The target is protein archease from a Candidatus Helarchaeota archaeon.

Target sequence: MAGFRFLEHTSDVYIEARGNSLEEAFVQASYALFETMTDLKSIEPKEKRQIKLEAEDLNSLLFEWINEFLYFFDTKLLIFSKFEIQIERRDDKYIIIGKCWGEEYNPEKHPPRTEIKAPTYSLMEIIQEPSEVILRFVVDI

Starting minibinder: NLRSMRERARFLRKAEQAYELEKAVREELRRVRRELAAAGGNDPRLKAEIEELKALESVLRDLRREFRRQARAAAQ

In silico complex, binder last:
Amino acid sequence: MAGFRFLEHTSDVYIEARGNSLEEAFVQASYALFETMTDLKSIEPKEKRQIKLEAEDLNSLLFEWINEFLYFFDTKLLIFSKFEIQIERRDDKYIIIGKCWGEEYNPEKHPPRTEIKAPTYSLMEIIQEPSEVILRFVVDI
Amino acid sequence: NLRSMRERARFLRKAEQAYELEKAVREELRRVRRELAAAGGNDPRLKAEIEELKALESVLRDLRREFRRQARAAAQ
């Protein structure tokens, strides 16, 4: 079943995201990121951005995908709440294309929760089974 | 007001510059890590280079986040 939850960690935020496909699991990881930072439901999907990334493996793809959201937050003050994601494998790499909708961060509208420093490779797992994909990763705070 | 908007924009440009450097350092880290793996995982020169790049990445990330915080404060 698609969804995300927060796992126990002593000092950082540990996310588990699940979906019936790799794309859905990445969508759930994106929801978890913005739920960590603020109240996901407070973010209106007004402005659209397209993100295209390549990576040599799925762990790196997840890392760069999460880090791209921190880029938009830190450099454009944008936060997101709606995602449409496609992931393909070509030759020796993965390509992710995402359409993302959100708005400018406003702390009077979007309650500040946890400031995220970076994604990490610590405890990162990507488990692909026939009917379920599970992602686990830690973000530094 | 125009003064606070210009200050906000200045800090966001600095955050973007720090991010571009951070990204370049991360690409170099991936390259050196691959080189270390190809050399059997125990080359002390490559290990030292990885530690230096990790430290640089950390500084640039902190700087990026600080510039973002300053941009938000300027908009108040």

None of these binders was made or assayed, so every structure and every effect on binding is a prediction.

The first variant combined L21→E and R64→I, and predicted affinity decreased sharply. L21, in the binder's first helix, had no lasting contact with the target, whereas R64, in the second, formed a salt bridge with the target's D74. Isoleucine cannot pair with a carboxylate, which may explain the loss, but the variant could not be placed reliably and either swap could have contributed. The starting design remained the template, the best design so far and the basis for the next swaps.

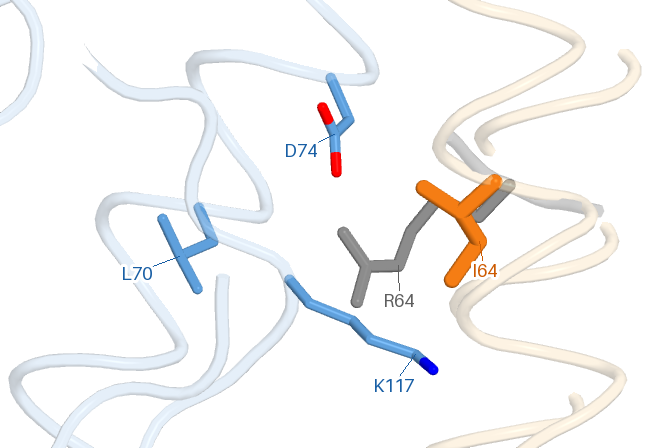
R64→I overlaid on the template's pose near target L70, D74 and K117, with the old side chain gray, the new one orange and target residues blue. In every panel, a dashed line is a polar contact in that particular model; some don't hold up in repeat predictions, and the text doesn't count them.

With Y19→N and R34→H, predicted affinity decreased. In the binder's first helix, Y19 had lain against target Y71 and hydrogen-bonded to target E68, while R34 had paired with target E56. The variant's pose was uncertain, but asparagine offers no ring, and histidine is shorter than arginine and mostly uncharged, so both contacts may have suffered.

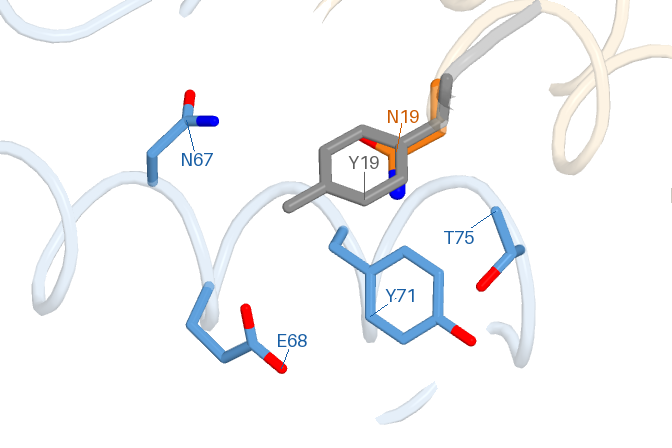
Y19→N overlaid on the template's pose, with target N67, E68, Y71 and T75.

The single swap L12→M also lowered predicted affinity. This first-helix leucine had rested against the target's T75 and L77. Methionine is likewise hydrophobic, but longer and more flexible, and perhaps suited that space less well. No dependable pose emerged to check the idea.

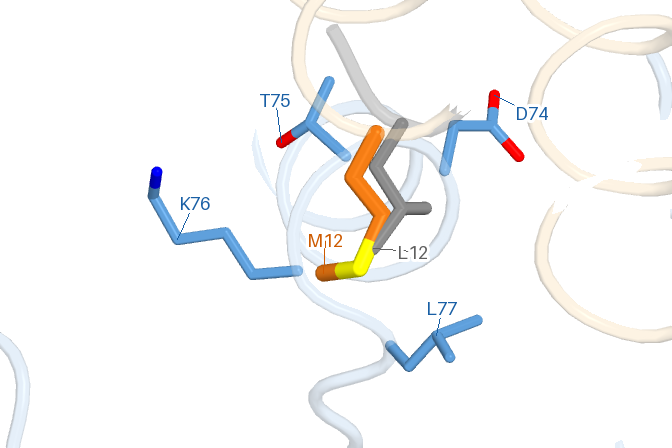
L12→M beside target D74, T75, K76 and L77.

Next came R64→K with R65→F, which decreased predicted affinity. These neighboring binder arginines had formed salt bridges with target D74 and E115, respectively, and R65 also lay along target K117. Lysine keeps the charge but loses arginine's broad hydrogen-bonding head, while phenylalanine replaces the charge with a rigid ring. With the pose unresolved, the two effects could not be separated.

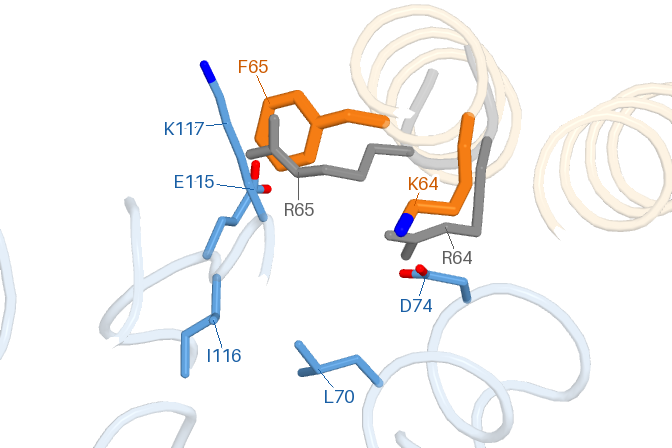
R65→F and R64→K with target L70, D74, E115, I116 and K117.

R68→D together with R72→F produced a large decrease in predicted affinity. Binder R68 had bridged the target's D74 and E115 while leaning on F73 and L77, and R72, a helical turn further on, had touched target L77 and Y105. An aspartate between those acidic groups would probably be repelled, although the phenylalanine was not tried alone and the binder's placement was unclear.

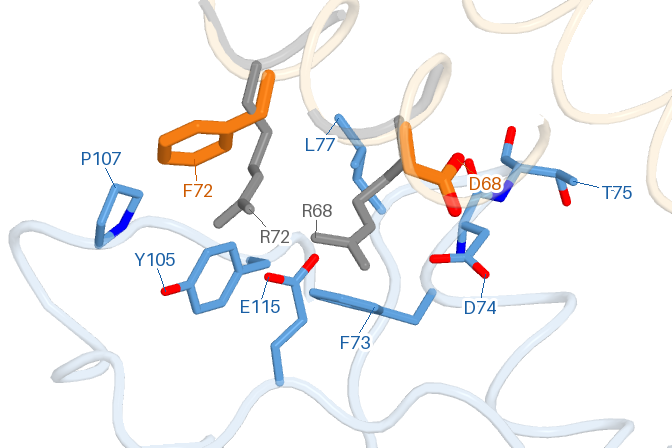
R68→D and R72→F overlaid on the template's pose, with target F73, D74, L77, Y105 and E115.

Predicted affinity fell steeply with E22→R and R69→I. Binder E22, in the first helix, had only grazed target N67, while R69, in the second, had a salt bridge to target E115. The swaps removed that pairing and reversed a charge at the edge of the interface. Either might have mattered, and the model settled on no clear binding mode.

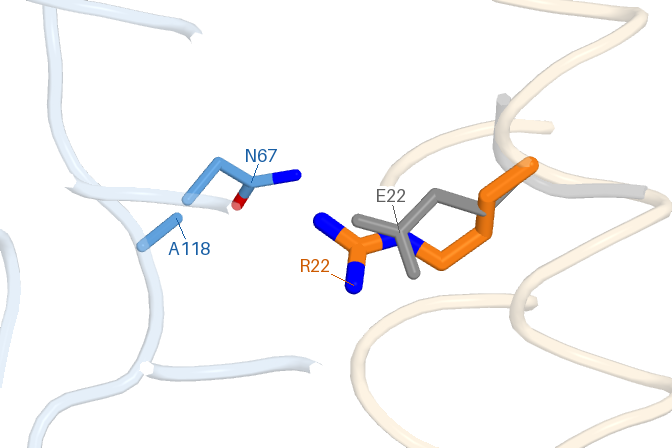
E22→R overlaid on the template's pose, near target N67 and A118.

R64→F, made alone, decreased predicted affinity greatly. There was no trustworthy pose, but this time the loss belonged to a single position. A ring can offer neither charge nor hydrogen bonds to the target's D74, which suggested that the arginine's polar head was important there.

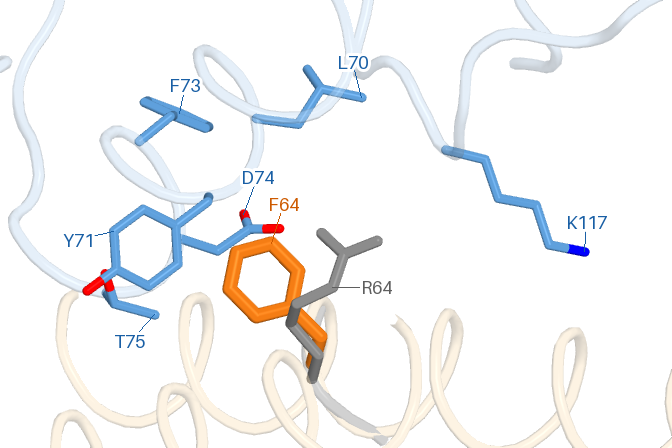
R64→F overlaid on the template's pose, with target L70, Y71, F73, D74, T75 and K117.

The pair S4→G and R34→K increased predicted affinity. Binder position 4, near the N-terminus, stayed clear of the target with either residue, and K34 kept the salt bridge to target E56, as a positive side chain could. Elsewhere, binder E16 settled against target Y71, and binder R68 lay less closely against target E115. These small shifts did not clearly explain the gain. The variant became the template.

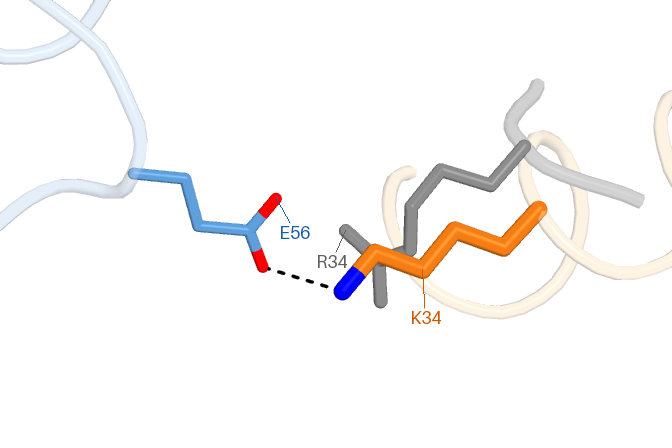
R34→K and target E56.

When Y19→R was combined with R65→L, predicted affinity dropped substantially. The binder gave up the tyrosine ring that met target Y71, along with the arginine that paired with target E115. Arginine at 19 might in principle have reached target E68, but the pose was too uncertain to show this or to apportion the loss.

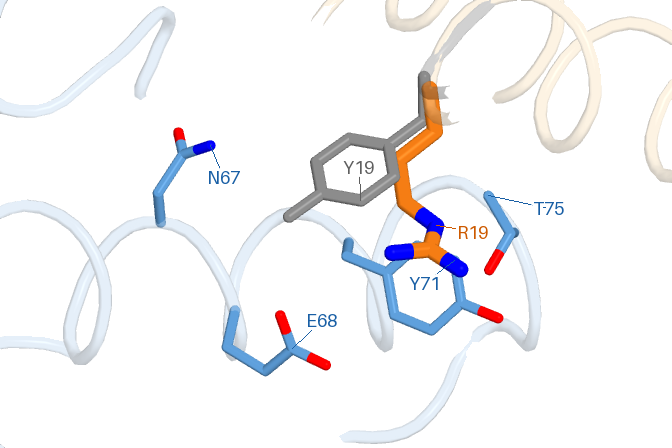
Y19→R overlaid on the template's pose, with target N67, E68, Y71 and T75.

A variant carrying Y19→A and R64→K showed a large decrease in predicted affinity. Alanine removed the ring and hydroxyl that had met target Y71 and E68. In this template, binder R64 both paired with target D74 and hydrogen-bonded to the backbone of target K117, a double role that lysine would probably struggle to fill. Again the complex could not be modelled with confidence.

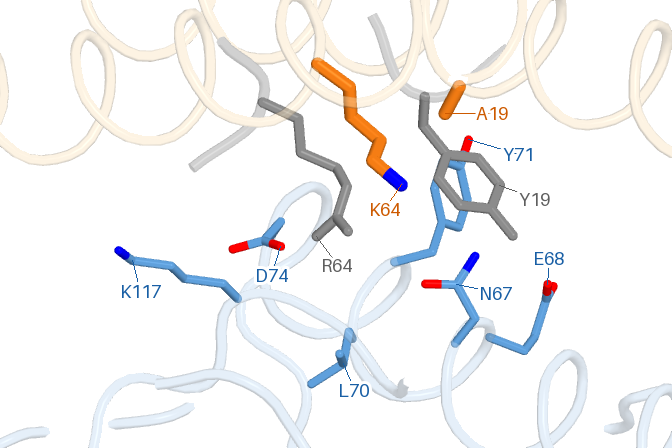
R64→K and Y19→A with target N67, E68, L70, Y71, D74 and K117.

R61→Q with R64→I likewise decreased predicted affinity sharply. Binder R61 had rested on target A118, and the two swaps stripped positive charge from successive turns of the second helix. No reliable pose resulted. Losing the R64 link to target D74 was a plausible cause, in line with the phenylalanine result, though the glutamine may have added to it.

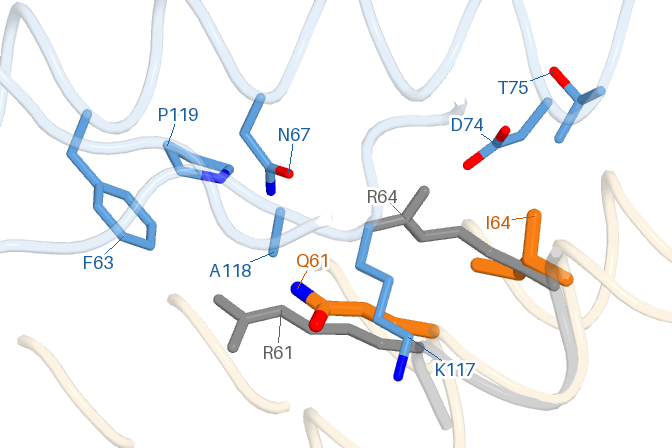
R64→I and R61→Q with target F63, N67, D74, K117 and A118.

The swap R72→I brought a large increase in predicted affinity. In the template, this arginine near the end of the binder's second helix only brushed target Y105. Isoleucine nestled against the target's L77, Y105 and P107, a largely nonpolar patch of loops that probably suited a compact hydrocarbon better than a long charged chain. The gain came despite the loss of binder Y19's hydrogen bond to target E68, and I72 was carried forward.

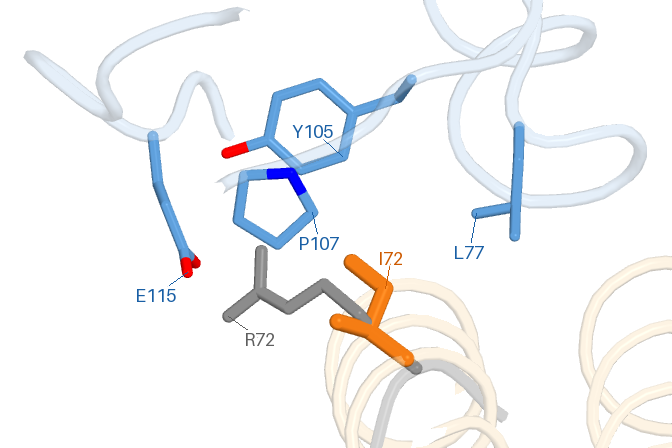
R72→I with target L77, Y105, P107 and E115.

Predicted affinity increased with Y19→H and K23→R. Where the binder's tyrosine now touched only target Y71, histidine met both Y71 and T75. Position 23 had no stable contact before or after. Binder E22 and R64 also came against target Y71, while E16 lost its hold on that ring and R8 left target L77. A smaller polar ring may have fitted this helical surface better, but the swaps were not separated. Both entered the template.

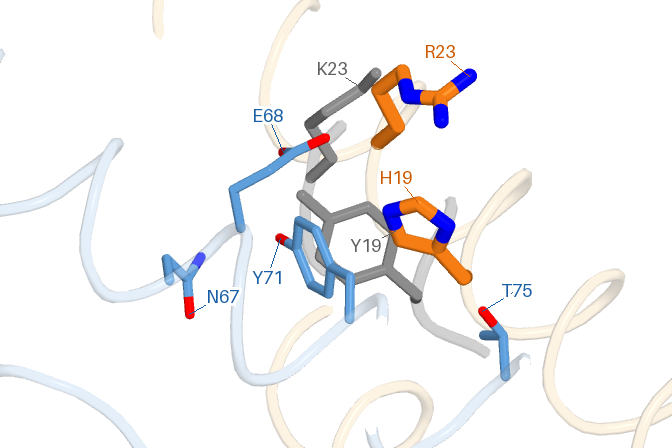
Y19→H and K23→R with target N67, E68, Y71 and T75.

On its own, R69→Y caused a marked decrease in predicted affinity. The binder's tyrosine still lay against target E115, but made a neutral hydrogen bond where arginine had made a salt bridge. Binder H19 also lost target T75, and E22 and R64 lost target Y71. Together with the earlier isoleucine variant, this suggested that position 69 needed its positive charge.

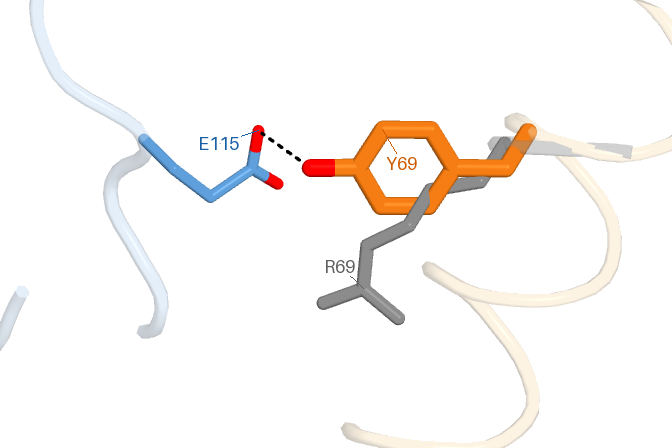
R69→Y and target E115.

R65→Q and R68→K together lowered predicted affinity considerably. Binder Q65 traded the salt bridge with target E115 for hydrogen bonds to target D74 and the I116 backbone. K68 kept the salt bridges to D74 and E115 but no longer reached target L77, and binder E16 lost its pairing with target K76. The new hydrogen bonds evidently did not compensate, though the contacts did not reveal which swap cost more.

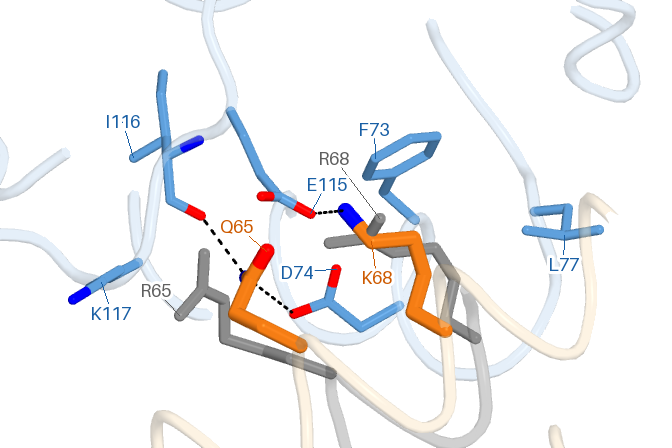
R68→K and R65→Q with target F73, D74, L77, E115, I116 and K117.

E22→R was then tried alone, and predicted affinity decreased strongly. The binder's glutamate had been lying against target Y71, whereas arginine made only glancing contact with target N67. Binder H19 lost target T75, K34 lost target E56, and R61 lost target K117. Another positive charge on an arginine-rich face may have unsettled its neighbors, which would also fit the earlier variant containing this swap.

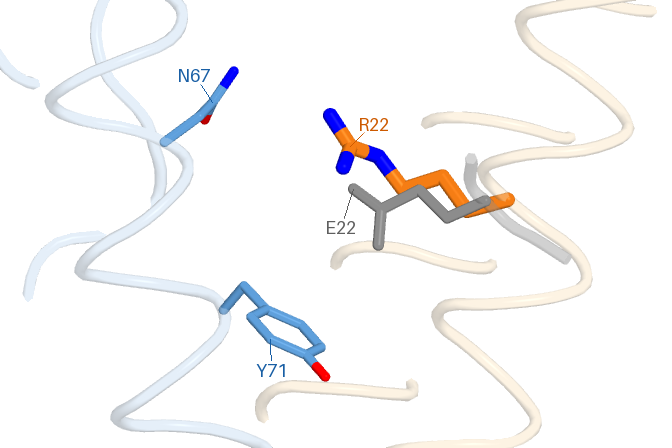
E22→R with target N67 and Y71.

With L12→Y and R65→K, the decrease in predicted affinity was large. The binder adopted a different pose, in which Y12 made no lasting contact in place of leucine's with target L77, and K65 sat by target E64 rather than E115 and K117. Tyrosine may have been too bulky for position 12, echoing methionine, but the lysine could also have contributed.

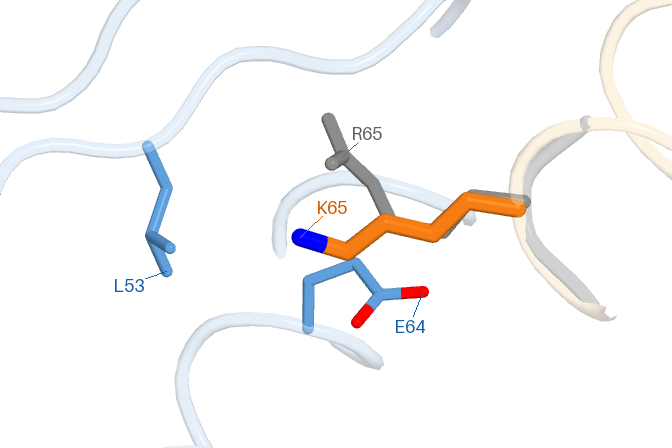
R65→K with target L53 and E64, the template overlaid on the new pose.

Combining A15→V with R30→M also decreased predicted affinity sharply. In the binder's first helix, A15 had sat against target T75, while R30 had only skimmed target E64. Valine is bulkier and less favorable in a helix, so it may have crowded a close approach, and methionine removed a charge near an acidic residue. The pose was too doubtful to distinguish these explanations.

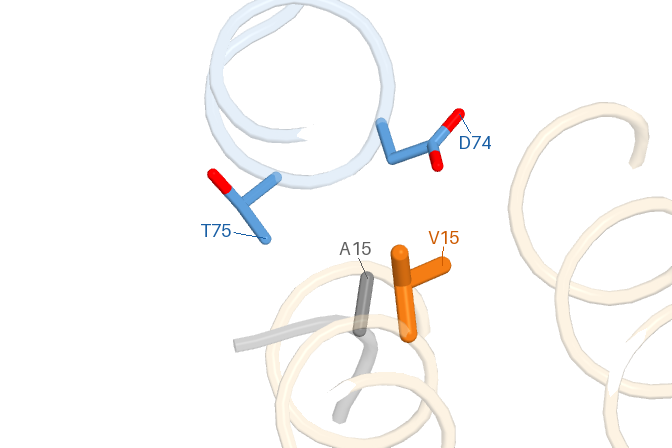
A15→V with target D74 and T75.

L12→T with R65→L increased predicted affinity, and both swaps were kept. The binder's smaller T12 touched target T75 instead of L77, while binder R8 moved against L77 and hydrogen-bonded to the target's K76 backbone. L65 gave up the salt bridge but lay against target E115 and K117, presumably along their hydrocarbon stems. Binder A15 shifted from target T75 to D74, H19 lost T75, and E16 lost its salt bridge to K76. Leucine at 65 had earlier accompanied a loss alongside Y19→R, so its value may depend on context, and neither swap could take sole credit here.

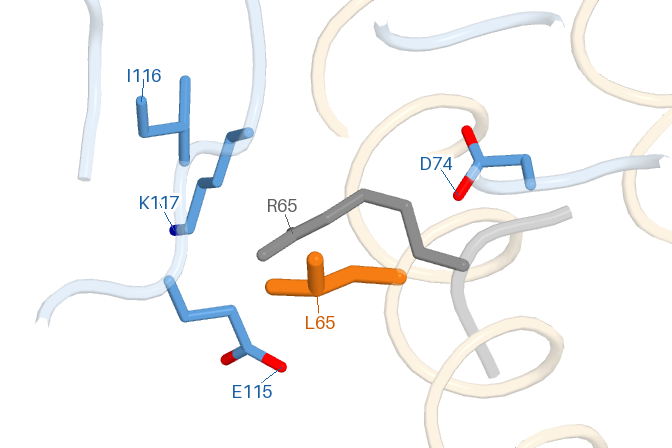
R65→L with target D74, E115, I116 and K117.

That variant was the best overall, with a confidently modelled interface and a large increase in predicted affinity over the start. It carried S4→G, L12→T, Y19→H, K23→R, R34→K, R65→L and R72→I.

Final sequence: NLRGMRERARFTRKAEQAHELERAVREELRRVRKELAAAGGNDPRLKAEIEELKALESVLRDLRLEFRRQAIAAAQ

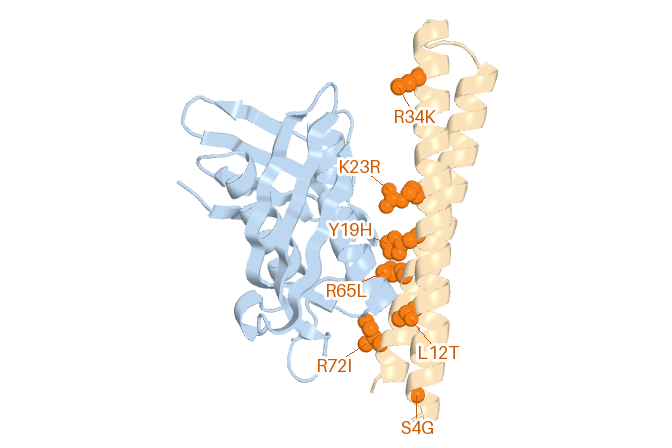
The final complex, with the target pale blue, the binder pale orange and the side chains changed from the start shown as orange spheres.

The predictions favor a binder whose second helix presents arginines to the target's acidic groups: R64 and R68 to D74, and R69 to E115. In the final model, binder R61 and D62 added salt bridges to target D140 and K117. Position 72 favors a compact hydrophobic side chain, the clearest gain from a single swap, with isoleucine ending up against target F73 and Y105. Position 65 can take leucine against target E115 and K117, at least alongside T12.

On the first helix, the models favor modest side chains at 12 and 15, facing target T75 and D74, a ring such as histidine at 19 against target Y71, and retention of E22. Binder E16 also met Y71, and arginines flanked this patch, R8 pairing with target E104, and R23 and R26 with target E64. The changes to avoid, judged by predicted affinity, are replacing R64, removing the charge at 69, putting arginine at 22 and lengthening the side chain at 12. Paired swaps also argue, less firmly, against replacing R68, enlarging A15 or losing the ring at 19.